# Nanobody substitutions against a Branchiostoma retinoic acid-binding protein

The target is cellular retinoic acid-binding protein 2-like from Branchiostoma, possibly one domain of it, and the binder is a 119-residue nanobody (VHH).

Target sequence: MPFDLAEFNGTWRLSRHENYREFLRKIGIPEECVAGALEVTTEAEVTQEDDVITWTGTTGAQKAVSSFRLGEEFEEEHLGGKKKVMYRWEENSLVSSYQDWDGTGLKVTITRQLQGDTLDLTMTAGDVTCHVQSVRC

Starting nanobody: QVKLQESGGGLVQPGGSLRLSCASSVPVRKLKSTGWYRQAPGKQRELVAGIENDGSTTYADSVKGRFTISRDDAKNTVFLQMNSLTTEDTAVYYCNAGLNFFEAGLSYWGQGTQVTVSS

This is the structural model for those sequences.
């Protein structure tokens, strides 16, 4: 099996970021929300039944749920809108790609690389690239 | 900083009605969810009613049929219509809003508005 669901499970606290404010603004996070996004702690629960992966992220009272098959396009809800996305596994990274984030052709890619108790994200929106690191707590 | 401002609380007799408003500094159309919670003295805060971005609603069993949540995207405001009030509805009512992006969520709370149901 190319990945173990237990590897992503846990509570993750954002510990370091680089250029994340610019990325958040580029994808349309309201300015009033940017500072809070820099301090999130999220509980992740990842399960798999057959080839369907379900990822549940819980931050306080908020839950974000996605169910998907790798390589198949589907819709996620972000920022009050539905966004087409495809997830794929590339070596030891989980990659999600949005070909048109906001109706203007803005491409967004999130690359998630897990190493032990560290989760490294590289995220691009058009020509803006950021790096975010979270630690298991 | 997201600001949520509740209004419409007050003193009302049993059987009466109140309408709570929550004005948001962030466009409500961008929020995943908004809702009302309440906390009576000595009790834990509990969900009263919620409305998701797709329009679906959730109600606590104790308020079903009496309370209605709605929103007005043009005014960036969420409403809670409270009918047939009883003394058990006495509490501070808090507006809550959620914003999701990717696997993360953010949650914001208003300062609360007092509702008192008394003869």
């Amino acid at each position: 099996m190319p990945f173990d669901l237990a590897e992503f499970n846990g509570t993750w606290r954002l510990s370091r970021h680089e250029n994340y404010r610019e990325f958040l603004r580029k994808i349309g996070i309201p300015e009033e929300c940017v500072a809070g996004a820099l301090e999130v702690t999220t509980e992740a629960e990842v399960t798999q039944e057959d080839d369907v992966i379900t990822w549940t992220g819980t931050t306080g009272a908020q839950k974000a749920v996605s169910s998907f098959r790798l390589g198949e396009e589907f819709e996620e809800e972000h920022l009050g809108g539905k966004k087409k996305v495809m997830y794929r596994w590339e070596e030891n990274s989980l990659v999600s790609s949005y070909q048109d984030w906001d109706g203007t052709g803005l491409k967004v890619t999130i690359t998630r690389q897990l190493q032990g108790d560290t989760l490294d994200l590289t995220m691009t929106a058009g020509d803006v690239t950021c790096h975010v690191q979270s630690v298991r707590c | 900083q997201v600001k949520l401002q509740e209004s419409g609380g007050g003193l009302v007799q049993p059987g009466g009605s109140l309408r709570l408003s929550c004005a948001s500094s962030v466009p409500v159309r961008k929020l995943k969810s908004t809702g009302w919670y309440r906390q009576a003295p000595g009790k834990q805060r509990e969900l009263v009613a919620g409305i998701e971005n797709d329009g679906s609603t959730t109600y606590a069993d104790s308020v079903k049929g009496r309370f209605t949540i709605s929103r007005d995207d043009a005014k960036n405001t969420v409403f809670l219509q409270m009918n047939s009030l009883t003394t058990e509805d006495t509490a501070v009512y808090y507006c809550n809003a959620g914003l999701n992006f990717f696997e993360a969520g953010l949650s914001y709370w208003g300062q609360g508005t007092q509702v008192t149901v008394s003869s």

Numbering is sequential along each chain and follows no antibody scheme. All structures and binding outcomes here come from computation, not from experiment.

The site spans a helical region of the target (F23 to A37), neighbouring strands and the loop around L79. The nanobody's CDR3 makes most of the contacts, CDR1 lies against target P30 and E32, and CDR2 meets target E77 and G80. Each round modifies the working design, the best so far, and is compared with it. Substitutions always refer to the nanobody.

## 1. L99G

L99, in CDR3, packs against target C33 and L79. With glycine there, computed binding goes down sharply, and the starting nanobody remains the working design.

The variant has no reliable docked arrangement, so its contacts are unknown. Leucine probably supplies a hydrophobic link between the target's helix and loop, and glycine may also loosen CDR3.

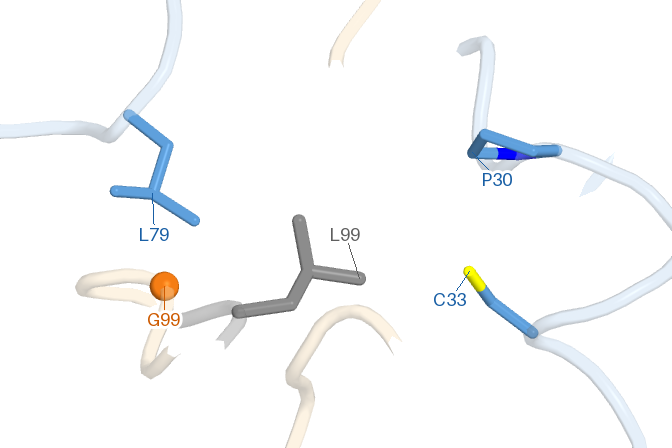
L99G near target P30, C33 and L79, with the old side chain in gray, the new one in orange and target residues in blue. The close-ups each come from a single predicted structure, whose polar contacts are dashed; a bond that most other predictions lack is treated as absent in the text.

## 2. G105Y

G105, in CDR3, hydrogen-bonds to target T59 through its backbone. The tyrosine variant is predicted to bind more tightly and becomes the working design.

Y105 keeps that bond and adds packing against target Q62. Nearby, nanobody N100 gains a hydrogen bond to the backbone of target E77 and nanobody L106 reaches target G36, while nanobody F102 loses target V108. The ring likely helps by covering strand surface that glycine leaves bare.

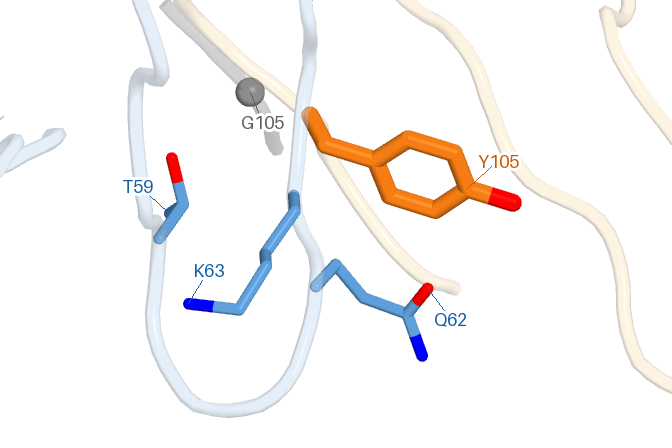
G105Y with target T59, Q62 and K63.

## 3. R29A+A104F

R29, in CDR1, only grazes target L79 and G80, and A104, in CDR3, is similarly marginal against target V40, T42 and T59. Computed binding is essentially unchanged, and neither substitution is kept.

A29 stays peripheral, F104 packs on target V40, and nanobody F102 regains target V108. Both positions may be tolerant, although opposing effects could be cancelling.

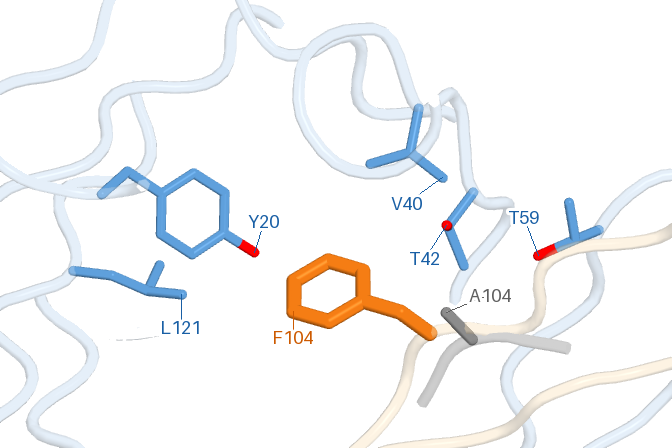
A104F with target Y20, V40, T42, T59 and L121.

## 4. F102D

F102, in CDR3, sits among target F23, I27, Y98, W101 and I110, and its backbone hydrogen-bonds to target H78. The predicted effect of aspartate is strongly negative, so F102 stays.

D102 keeps the backbone bond and forms a salt bridge with target R112, but the ring's packing is gone. The ion pair apparently cannot pay for emptying a hydrophobic pocket and bringing a charge into it.

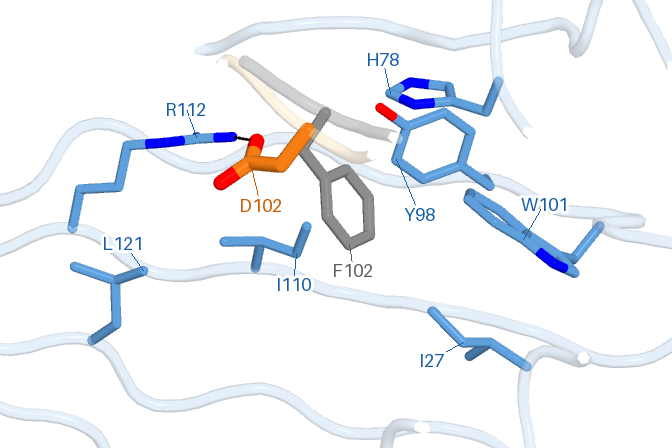
F102D with target I27, H78, Y98, W101, I110, R112 and L121.

## 5. L99R+F101Y

In CDR3, L99 contacts target C33 and L79, while F101 contacts target L24, I29, A37 and L79. This variant is predicted to bind far more weakly and is dropped.

No dependable complex emerges. Both substitutions put polar groups into largely nonpolar surroundings, a plausible cause, but their shares cannot be separated.

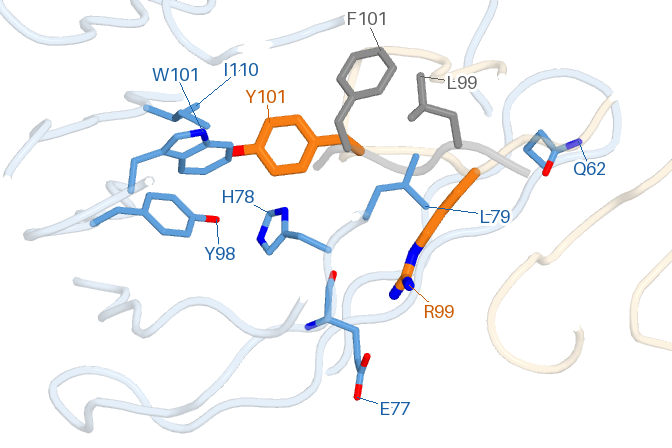
L99R+F101Y with target Q62, E77, H78, L79, Y98, W101 and I110.

## 6. E103D

E103, in CDR3, packs on target W55 and forms a salt bridge with target R112. With aspartate, computed binding goes up, and E103D joins G105Y in the working design.

D103 gives up the salt bridge, hydrogen-bonds to target W55 and packs against target G57. The charge is the same, so the gain probably comes from fit: the shorter side chain is less flexible and places its carboxylate where tryptophan can donate a hydrogen bond.

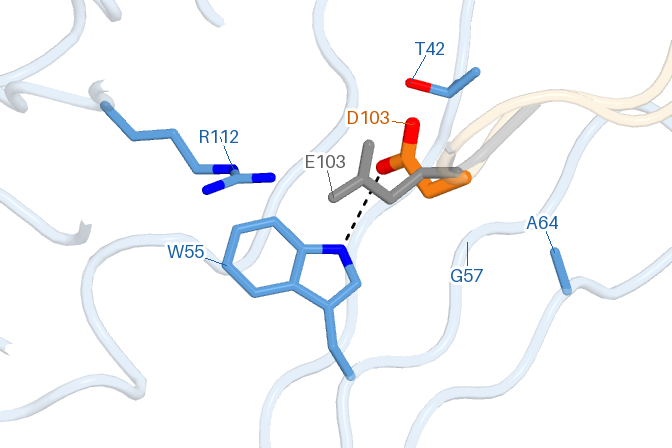
E103D with target T42, W55, G57, A64 and R112.

## 7. K32H+N53I

K32, in CDR1, now forms a salt bridge with target E77. N53, in CDR2, hydrogen-bonds to the same glutamate and to the backbone of target G80. Together the substitutions have a large negative predicted effect, and both are discarded.

H32 makes no persistent target contact, and I53 only packs on target G80. Removing both polar partners of target E77 at once may be the cost, though neither substitution is tested alone.

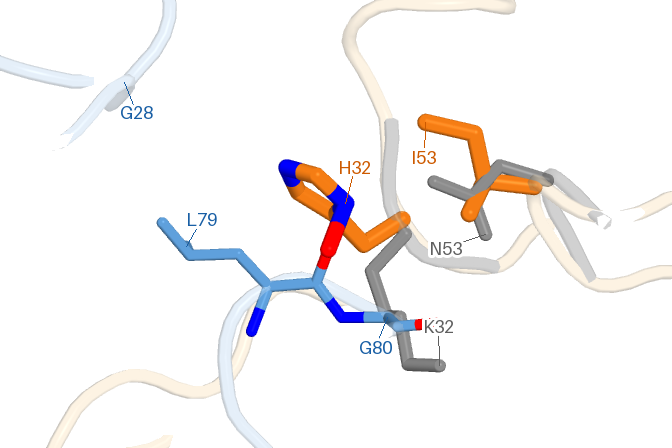
K32H+N53I with target G28, L79 and G80, the old binder laid onto the new pose.

## 8. N100Q

N100, in CDR3, hydrogen-bonds to the backbone of target E77 and pairs backbone to backbone with target L79. Glutamine leaves computed binding about level, and the working design does not change.

Q100 preserves these bonds and adds packing on target A64, while nanobody N53 loses its hydrogen bond to target E77. The gain and loss may offset each other.

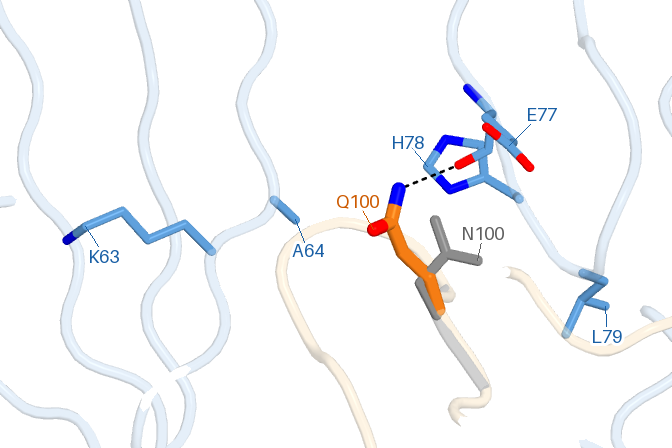
N100Q with target K63, A64, E77, H78 and L79.

## 9. N53Y+N100Q

N53 hydrogen-bonds to target E77 and the G80 backbone, and N100 to the backbone of target E77 and L79. The pair is predicted to bind more tightly, and both substitutions enter the working design.

Y53 trades hydrogen bonds for packing across target E77, G80 and K82. Q100 keeps the backbone bonds, packs on target A64 and now also bonds to the side chain of target E77, whose salt bridge with nanobody K32 disappears. Since N100Q alone is neutral, the gain likely comes from the tyrosine, by itself or with glutamine taking over as the glutamate's polar partner.

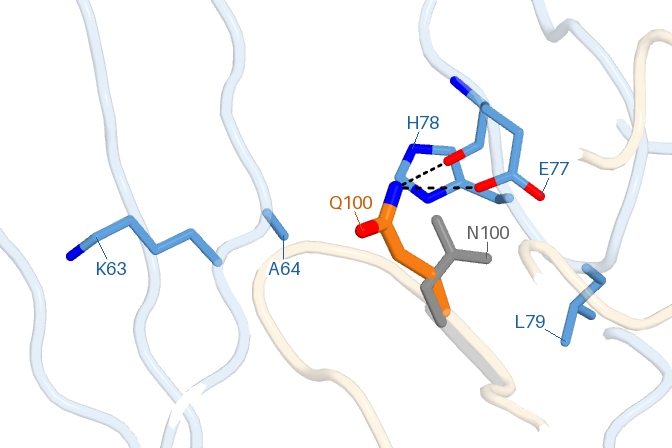
N100Q with target K63, A64, E77, H78 and L79.

## 10. Y105V

Y105 packs on target Q62 and holds the backbone bond to target T59. With valine, computed binding goes down, so tyrosine is retained.

V105 touches the same residues, so its own contacts do not explain the drop. Elsewhere, nanobody Q100 loses its bond to the target E77 side chain and nanobody A104 leaves target V40, although the nanobody K32 salt bridge returns. A small, branched side chain may seat CDR3 less well than the ring.

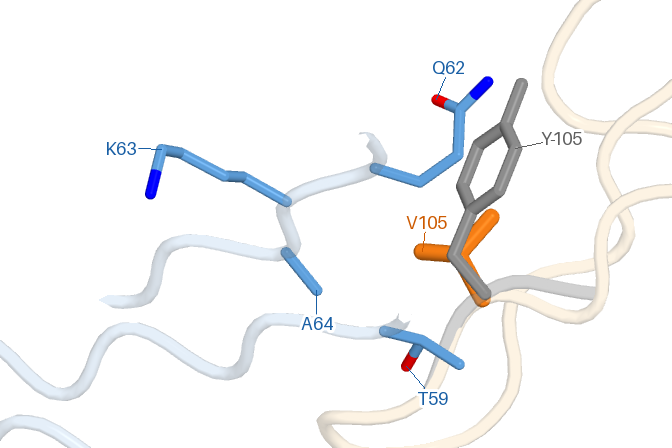
Y105V with target T59, Q62, K63 and A64.

## 11. Y108I

Y108, at the end of CDR3, rests on target C33. The isoleucine variant is predicted to bind much more weakly and is set aside.

I108 hardly reaches the cysteine, and nanobody P27 and K30 both lose their packing on target P30. A broad ring may be needed to reach the helix and steady this side of the interface.

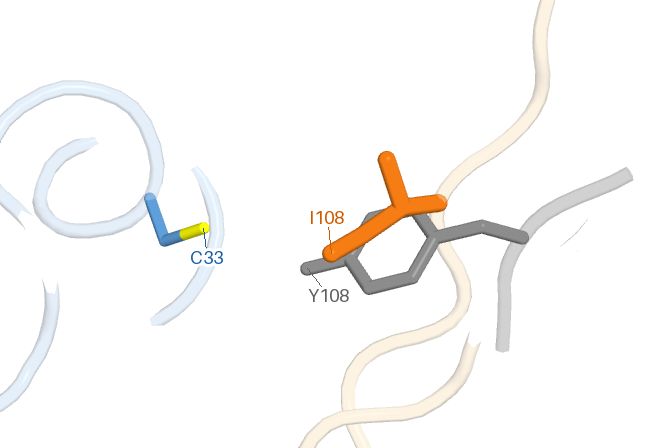
Y108I with target C33.

## 12. F101I+A104W

In the working design, F101 packs on target I29, A37 and L79, and A104 on target V40. The predicted effect is negative, and neither substitution carries forward.

I101 contacts target I27, I29, L79 and W101, while W104 covers target A37, V40 and T42. Despite these added contacts, nanobody F102 loses target Y98 and nanobody Y53 loses target K82. The reshaped loop may sit less well, but either substitution could be responsible.

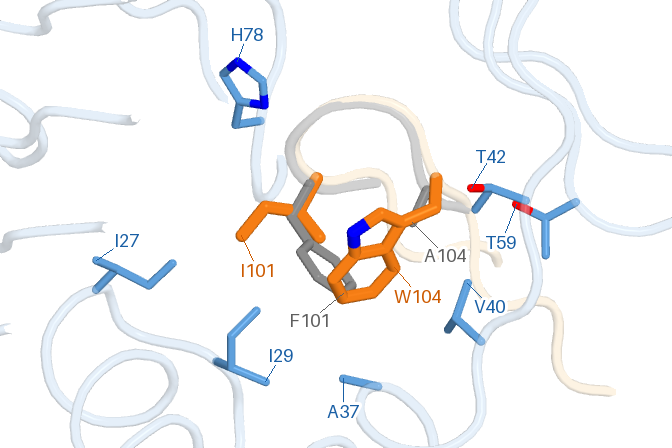
F101I+A104W with target I27, I29, A37, V40, T42, T59 and H78.

## 13. V26M+Y105W

V26, in CDR1, packs on target P30 and E32, while Y105 lies against target T59 and Q62. Computed binding goes down steeply, and the working design stands.

M26 additionally reaches target C33, and W105 adds packing and a hydrogen bond at target K63. However, nanobody K30 loses its hydrogen bonds to the backbone of target G28 and G80. Extra bulk at either position may shift CDR1 out of place.

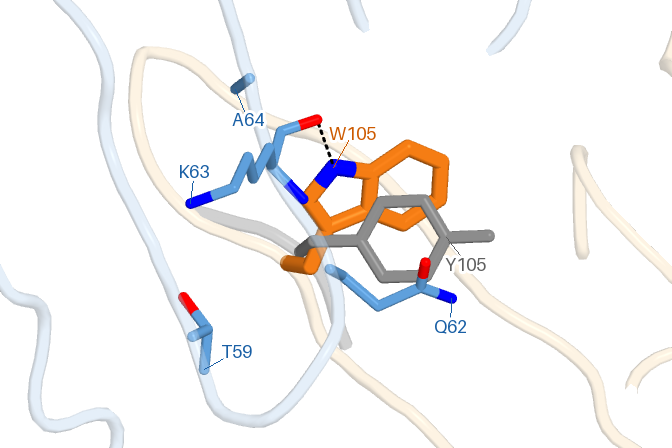
Y105W with target T59, Q62, K63 and A64.

## 14. F101Y+Y108R

F101 contacts target I29, A37 and L79, and Y108 contacts target C33. Far weaker binding is predicted for the pair, which is not adopted.

Y101 keeps the same partners, whereas R108 finds no lasting contact. Losing the ring at 108 would fit round 11, but the added hydroxyl at 101 could also contribute.

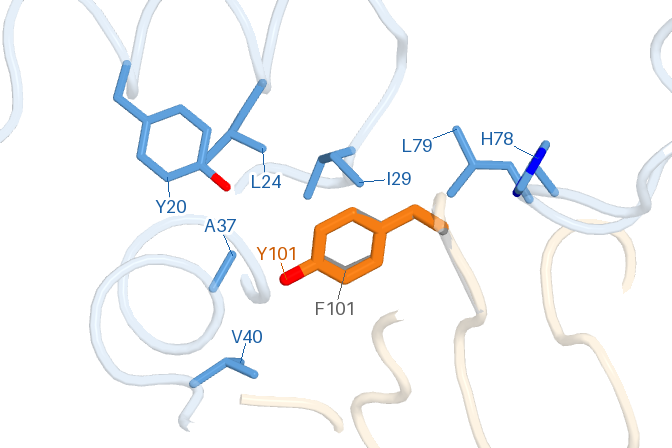
F101Y with target Y20, L24, I29, A37, V40, H78 and L79.

## 15. Y108F

Y108 packs on target C33. Removing its hydroxyl has no appreciable predicted effect, and the working design keeps tyrosine.

F108 makes the same contact. Alongside the isoleucine result, this suggests that the ring matters and the hydroxyl is dispensable.

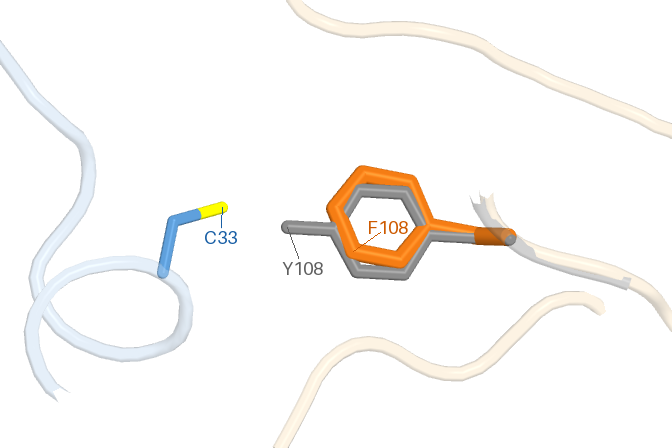
Y108F with target C33.

## The resulting design

The best design is the one from round 9, carrying N53Y+N100Q+E103D+G105Y. It is predicted to bind far more tightly than the starting nanobody, and its interface is modelled with confidence.

Final nanobody: QVKLQESGGGLVQPGGSLRLSCASSVPVRKLKSTGWYRQAPGKQRELVAGIEYDGSTTYADSVKGRFTISRDDAKNTVFLQMNSLTTEDTAVYYCNAGLQFFDAYLSYWGQGTQVTVSS

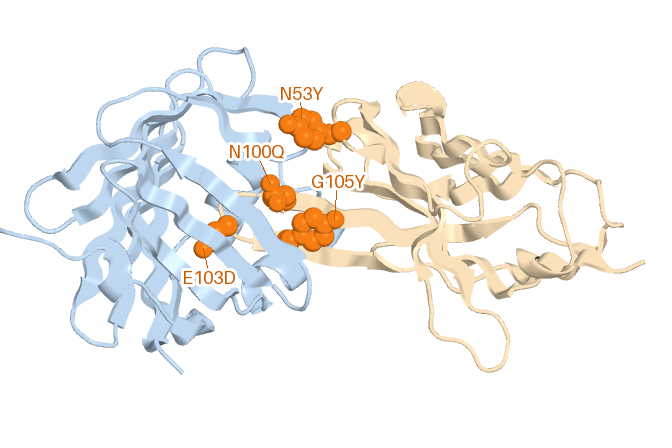
The whole final complex, with the target in pale blue, the nanobody in pale orange and the side chains that differ from the start as orange spheres.

## What the target wants

The predictions favor a hydrophobic CDR3 core: F102 in the pocket formed by target F23, I27, Y98, W101 and I110, leucine at 99 against target C33 and L79, and tyrosine or phenylalanine at 108 on target C33. F101 is the safest choice beside target I29 and A37, though its replacements are only tested in pairs.

Around that core, they favor a short acid at 103 for target W55, tyrosine at 105 over target Q62, and tyrosine at 53 along target E77, G80 and K82, accompanied by glutamine at 100. The backbone bonds from nanobody 100, 102 and 105 and the hydrogen bonds of nanobody K30 look worth preserving.

The predictions argue against glycine at 99, an acid at 102, valine at 105 and loss of the ring at 108. Salt bridges and added bulk are poor guides here: both later gains give up a salt bridge, and both tryptophan variants add contacts yet are predicted to bind more weakly.